# Nanobody substitutions against a Bacillota DUF370 protein

Target, a DUF370 domain-containing protein from Bacillota: MYLHLGGDRLVLLSQVVAIMEAGSSAMRAYAARAEAEGKLDPCRDGQVHAYVVTRDRVYASAISAATLQRRAVLAGRGLLNEG

Starting nanobody, numbered sequentially along the chain: EVQLVESGGGLVQPGGSLRLSCAASGRTSSNALMAWFRQAPGQEREFVAGITWLVGDTLYADSVRGRFTNSRDNSKNTLYLQMNSLRAEDTAVYYCAAKDRRRPGDPFRAENYDYWGQGTLVTVSS

Structure prediction before any mutation:
């Protein structure tokens, strides 16, 4: 099961540790450390609204944390899969 | 290619302040972290502070946290290091460095940086 991050980017739902809004200072610091370590997957689609934290990497997304969290719940219940 | 030019070094008394500048040119959008390193005689280059281009936040070495402030002016492609409460131990050649955002590894280690300036000498007399 996958979480769609926008565009053609996917992460395995089982690897997701947290989904957080981009605005907090703590999240900016965490994302900055990930960028410095070469572990940040940047957003290509405009302003960053959320970060998806996995065990290995941090993914910047133009999709809000609320929307991504809803997608994660629905994907975990099989409601977004159509094939 | 990225080109880095430091300035602002000089002689200052203990407790004083100094501001370093690093002018960047070239393809800076591909360099995720710009940083200051310093090297005292007989020592290896030591991480001081870094700022990321994409997220835009700052990392500090513990030895300088609270005394040094890193900032940038995107309109001039310039990184600044404001150094306050200077001590004799801060005497070193200060280097500006940059690394590709995709280059893995510990950002506190100099070998992980691709581009370097020529350095600017800071002497804290005492």
């Amino acid at each position: 099961m996958y979480l769609h991050l926008g565009g053609d980017r996917l992460v395995l739902l089982s690897q997701v540790v947290a989904i957080m809004e981009a605005g907090s200072s703590a999240m900016r610091a965490y994302a900055a450390r990930a960028e410095a370590e070469g572990k940040l997957d940047p957003c290509r689609d405009g302003q960053v609204h959320a970060y998806v934290v996995t065990r290995d990497r941090v993914y910047a997304s133009a999709i809000s944390a609320a929307t991504l969290q809803r997608r994660a719940v629905l994907a975990g219940r099989g409601l977004l899969n159509e094939g | 290619e990225v080109q880095l030019v430091e300035s602002g070094g000089g002689l200052v008394q203990p407790g004083g302040s100094l501001r370093l500048s690093c002018a960047a040119s070239g393809r800076t959008s591909s360099n995720a972290l710009m940083a200051w390193f310093r090297q005292a005689p007989g020592q290896e280059r030591e991480f001081v502070a870094g700022i990321t281009w994409l997220v835009g936040d700052t990392l500090y070495a513990d030895s300088v946290r609270g005394r040094f402030t890193n900032s940038r002016d995107n309109s001039k492609n310039t990184l600044y290091l404001q150094m306050n409460s200077l001590r004799a131990e801060d005497t070193a050649v200060y280097y500006c460095a940059a690394k590709d955002r995709r280059r893995p590894g510990d950002p506190f280690r100099a070998e992980n940086y691709d581009y370097w300036g020529q350095g600017t000498l800071v002497t804290v007399s005492s």

All structures and binding effects described here are computed predictions, not measurements.

## Variant 1

With isoleucine in place of the binder's Leu33 (CDR1) and glycine in place of Leu59 (CDR2), predicted affinity falls below that of the starting nanobody. Neither sequence is placed reliably on the target, so contacts cannot explain the decline. The start remains the working design.

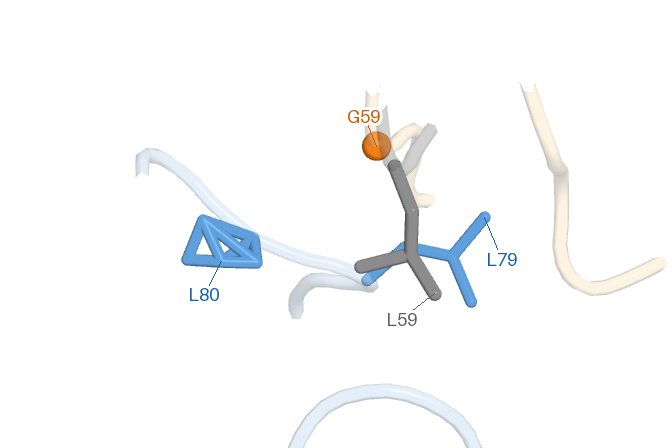
Glycine in place of Leu59 near target Leu79 and Leu80, with the old binder laid onto the new pose, the old side chain gray, the new one orange and target residues blue. In every panel, a dashed line is a polar contact in that particular model; the text counts only contacts that most of the models share.

## Variant 2

Methionine in place of Leu59 and tryptophan in place of Phe108 (CDR3) bring no appreciable predicted change. A pose does emerge, with Met59 against target Ala36 and Trp108 grazing target Arg33, but these contacts appear to add little. Neither substitution is kept.

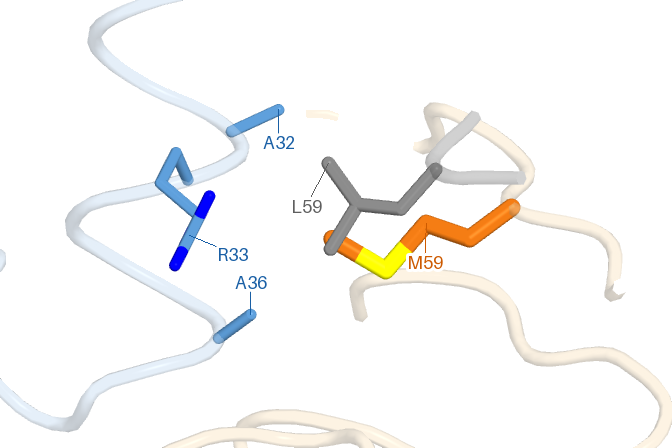
Methionine in place of Leu59, with target Ala32, Arg33 and Ala36.

## Variant 3

With arginine in place of both Pro104 and Gly105 in CDR3, predicted binding trails that of the working design. No dependable pose shows why, though the pair does create a run of five arginines that might repel one another.

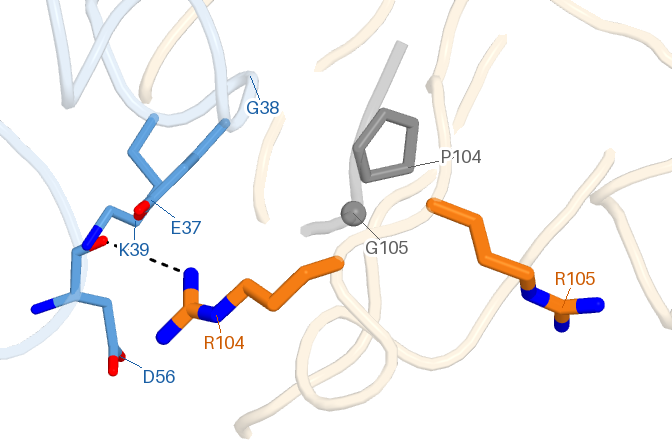
Arginine in place of Pro104 and Gly105, with target Glu37, Gly38, Lys39 and Asp56.

## Variant 4

The variant with isoleucine in place of Leu33 and histidine in place of Leu54 (CDR2) is predicted to bind less strongly than the working design. Its placement is uncertain, leaving the loss unexplained.

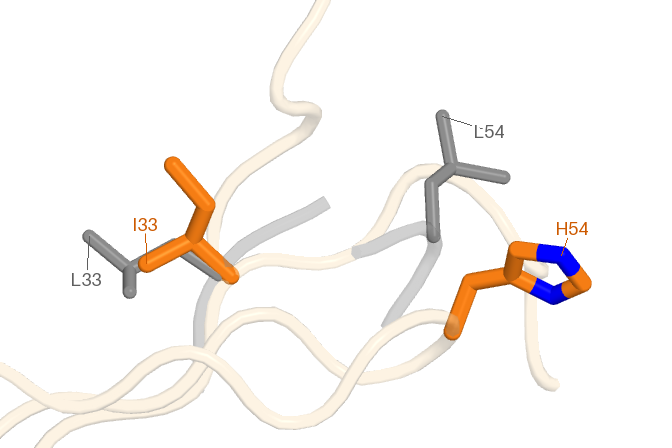
Histidine in place of Leu54 and isoleucine in place of Leu33, with the old binder laid onto the new pose and no target residue close enough to draw.

## Variant 5

According to the model, arginine in place of Asp57 and phenylalanine in place of Leu59, both in CDR2, likely have little effect on binding. Arg57 lies along target Arg28, Ala29 and Ala32, and Phe59 also meets that Ala32. Nearness between the arginines might offset the packing. The start is retained.

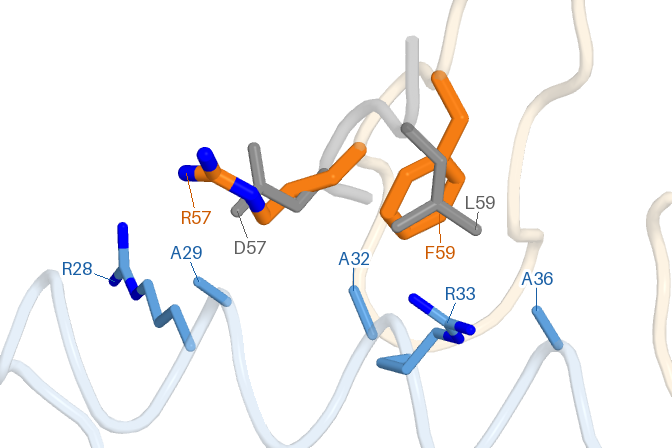
Arginine in place of Asp57 and phenylalanine in place of Leu59, with target Arg28, Ala29, Ala32, Arg33 and Ala36.

## Variant 6

The variant with asparagine in place of Leu33 and phenylalanine in place of Asp57 is dropped, with weaker predicted binding. One site becomes polar and the other aromatic, but without a trustworthy pose neither can be blamed.

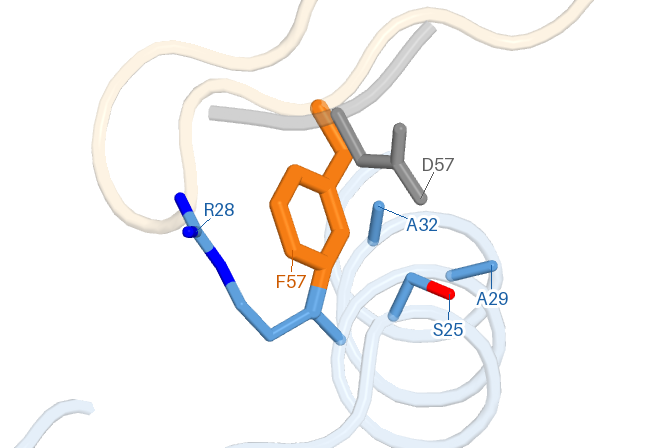
Phenylalanine in place of Asp57, with target Ser25, Arg28, Ala29 and Ala32.

## Variant 7

With arginine in place of both Trp53 (CDR2) and Pro104, predicted affinity increases, and this becomes the working design.

The previously unsettled binder now has a defined pose. Arg53 hydrogen-bonds through its backbone to target Glu35. Arg104 lies against target Gly38 and Lys39, hydrogen-bonds to the Gly38 backbone and forms a salt bridge with target Asp56, despite the nearby positive charge of target Arg57. Its long, charged side chain can reach partners that proline cannot. Arg104 also appears in variant 3, so its value may depend on Arg53 or on keeping Gly105.

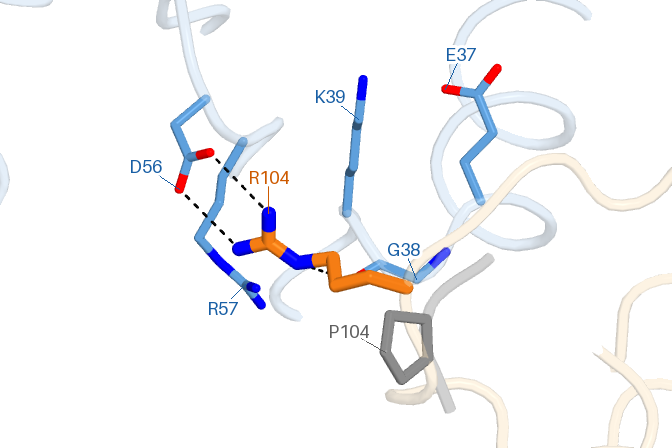
Arginine in place of Pro104, with target Glu37, Gly38, Lys39, Asp56 and Arg57.

## Variant 8

Threonine in place of Val55 and tyrosine in place of Asp57, both in CDR2, give a predicted improvement on the working design, and both carry forward.

Thr55 keeps valine's packing on target Ala31 and Ala32 and its backbone hydrogen bond to Glu35, though the one to Arg28 disappears. Similar in shape to valine, it adds a hydroxyl that also bonds to Glu35. Tyr57 covers target Ala29 as well as the Ala32 that aspartate touched, and a ring plausibly suits this nonpolar patch better than a charge. Elsewhere, binder Ala32 gains contact with target Glu35, while Pro107 and Phe108 lose target Glu37 and Arg33, respectively.

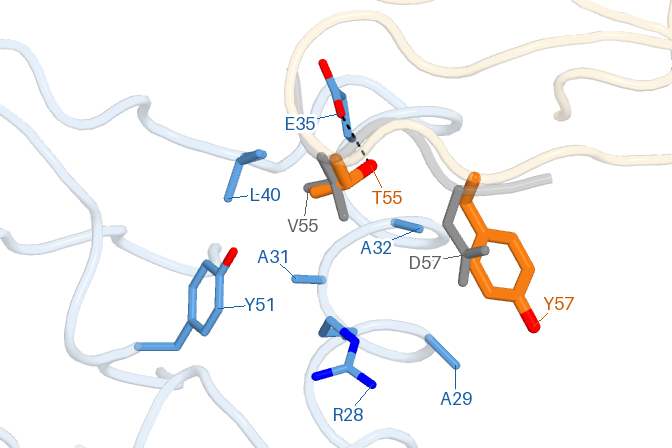
Threonine in place of Val55 and tyrosine in place of Asp57, with target Arg28, Ala29, Ala31, Ala32 and Glu35.

## Variant 9

With valine in place of Leu33 and alanine in place of Leu54, predicted binding surpasses that of the working design, and both are adopted.

Val33 rests on target Ala36, as leucine did. Ala54 keeps the backbone hydrogen bond to target Glu35 but gives up leucine's packing on Glu35 and Pro42. The contacts do not explain the gain, although smaller side chains may let the loops settle more easily.

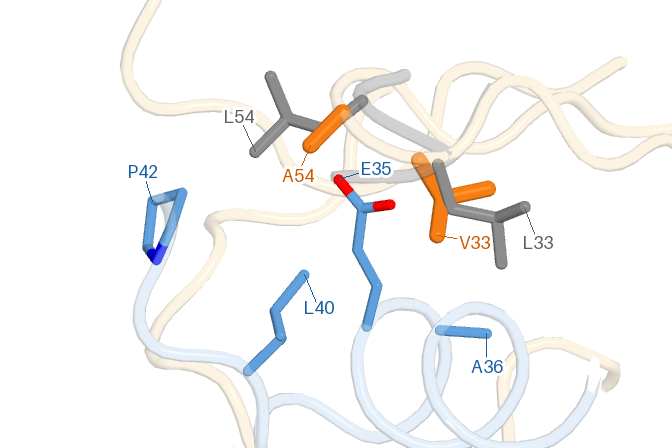
Alanine in place of Leu54 and valine in place of Leu33, with target Glu35, Ala36, Leu40 and Pro42.

## Variant 10

The variant with isoleucine in place of Arg53 and phenylalanine in place of Gly105 is predicted to bind far less strongly than the working design. The pose becomes unreliable. Previously, Arg53's backbone bonded to target Glu35, and Gly105 made a backbone-to-backbone hydrogen bond with target Glu37. So close an approach may leave no room for a ring, though isoleucine could also be responsible.

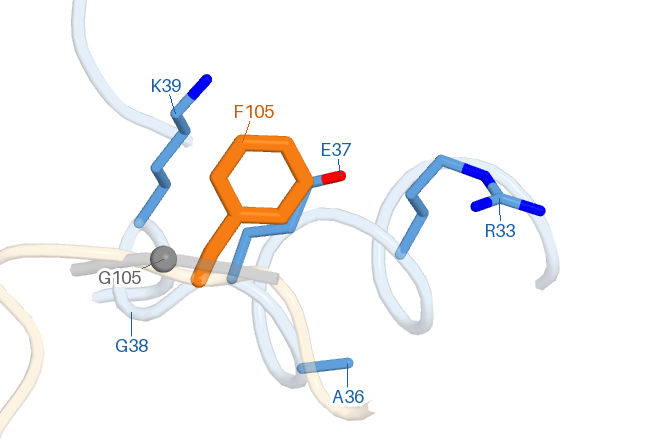
Phenylalanine in place of Gly105, laid onto the earlier design's pose, with target Ala36, Glu37, Gly38 and Lys39.

## Variant 11

The model suggests that serine in place of Thr55 and isoleucine in place of Arg101 (CDR3) greatly diminish binding. Ser55 preserves the hydrogen bonds to target Glu35 and contact with Ala32 but, lacking threonine's methyl, loses Ala31. Ile101 still meets target Pro42 and removes a like-charge approach to target Arg44. Such modest changes do not account for so large a loss.

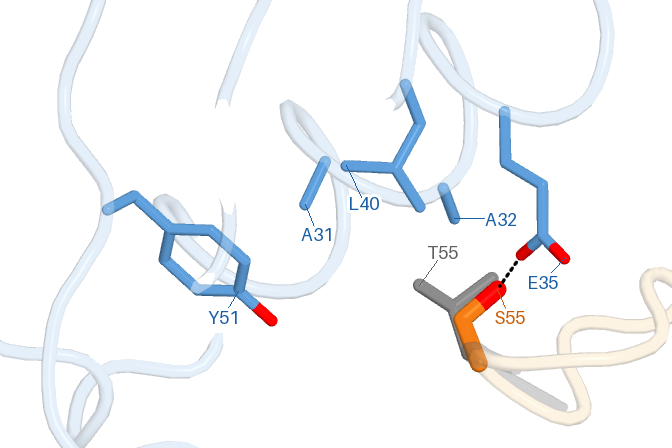
Serine in place of Thr55, with target Ala31, Ala32, Glu35, Leu40 and Tyr51.

## Variant 12

The variant with lysine in place of Thr52 (CDR2) and serine in place of Arg101 is discarded, with much weaker predicted binding. No reliable pose remains. Thr52 sat against target Glu35 and Ala36, where lysine may be too long despite its complementary charge. Serine may be too short to replace Arg101 on target Pro42.

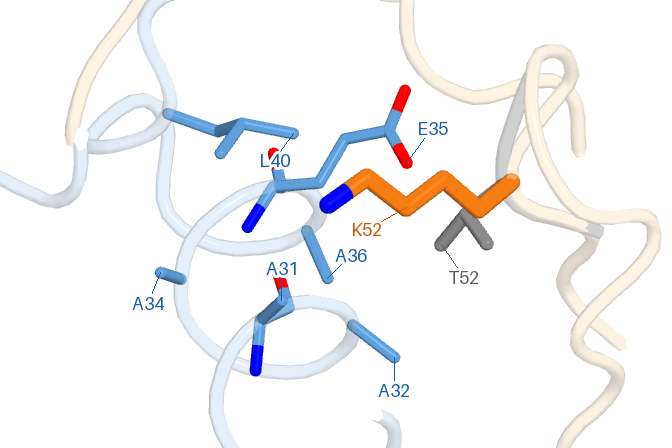
Lysine in place of Thr52, laid onto the earlier design's pose, with target Ala32, Glu35, Ala36 and Leu40.

## Variant 13

With proline in place of Ala54 and glutamate in place of Arg101, predicted affinity decreases sharply. The binder loses its defined placement. Proline has no backbone NH to donate, which could break position 54's hydrogen bond to target Glu35. Glutamate might have complemented target Arg44, but no benefit shows in this pairing.

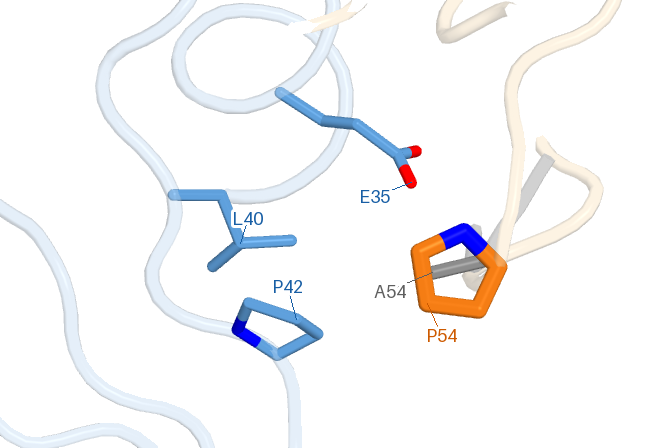
Proline in place of Ala54, with target Glu35, Leu40 and Pro42.

## Variant 14

Glycine in place of the binder's Ala32 (CDR1) and asparagine in place of Arg102 (CDR3) give a predicted improvement, and both join the working design.

Gly32 only brushes target Glu35, where alanine packed. Arg102 scarcely reached target Gly38, whereas Asn102 hydrogen-bonds to target Arg57. A neutral amide plausibly suits that positive neighbor better, although the glycine may contribute too.

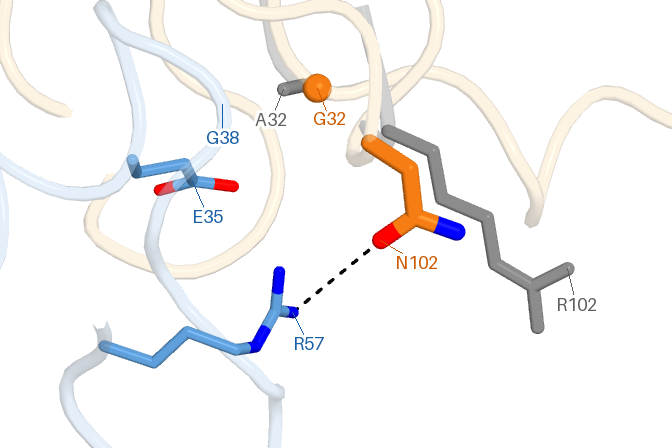
Asparagine in place of Arg102 and glycine in place of Ala32, with target Glu35, Gly38 and Arg57.

## Variant 15

With asparagine in place of Thr52 and histidine in place of Ala54, predicted binding falls far behind the working design. The pose is no longer dependable. Asparagine may fit target Glu35 and Ala36 less well than threonine, and histidine's bulk could disturb position 54's backbone bond to Glu35. Leucine did keep that bond, so size alone is an incomplete explanation.

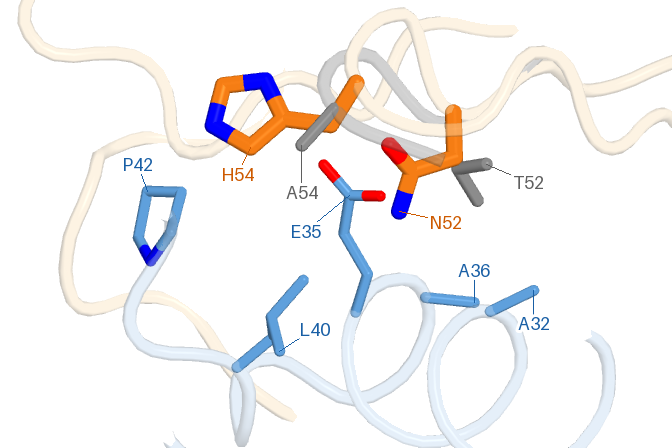
Asparagine in place of Thr52 and histidine in place of Ala54, laid onto the earlier design's pose, with target Glu35, Ala36, Leu40 and Pro42.

## Variant 16

The variant with aspartate in place of Thr52 and proline in place of Arg101 is expected to bind much less strongly than the working design. It cannot be placed with confidence. Aspartate would bring negative charge beside target Glu35, and proline could distort CDR3 where Arg101 met target Pro42.

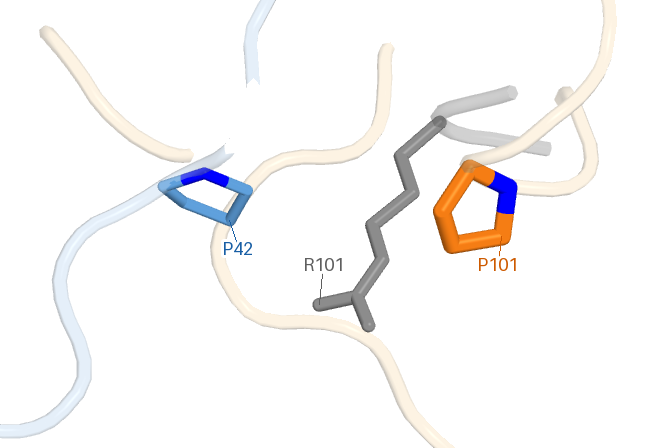
Proline in place of Arg101, laid onto the earlier design's pose, with target Pro42.

## The final design

The best design is variant 14, which accumulates the substitutions of variants 7, 8, 9 and 14. It has a confidently modelled interface and far better predicted binding than the start.

Final sequence: EVQLVESGGGLVQPGGSLRLSCAASGRTSSNGVMAWFRQAPGQEREFVAGITRATGYTLYADSVRGRFTNSRDNSKNTLYLQMNSLRAEDTAVYYCAAKDRNRRGDPFRAENYDYWGQGTLVTVSS

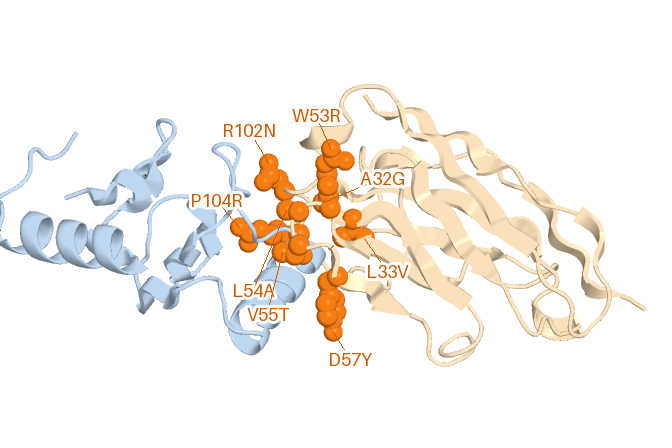
The whole final complex, with the target pale blue, the binder pale orange and side chains that differ from the start as orange spheres.

## What this target wants

Substitutions were always made in pairs, so single-position preferences are inferences.

On the target helix from Ala31 to Glu37, the predictions favor compact side chains and backbone hydrogen bonds. Target Glu35 is central, engaging the backbones of binder Arg53, Ala54 and Thr55, plus the Thr55 hydroxyl. Thr55 also covers target Ala31, and shares target Ala32 with the Tyr57 ring. Binder Val33, Thr52 and Pro107 pack around target Ala36, whose backbone bonds to binder Lys99.

For the adjoining loops, the predictions favor a long positive side chain at binder position 104 to reach target Gly38 and Asp56, and a neutral hydrogen-bonding one at 102 for target Arg57. They also favor keeping Gly105 against the target Glu37 backbone and Arg101 on target Pro42.

They disfavor bulk at binder position 105, proline or histidine at 54, and replacing Thr52 or Arg101. Every variant that alters either of those last residues has much weaker predicted binding, even when the change relieves an apparent charge conflict.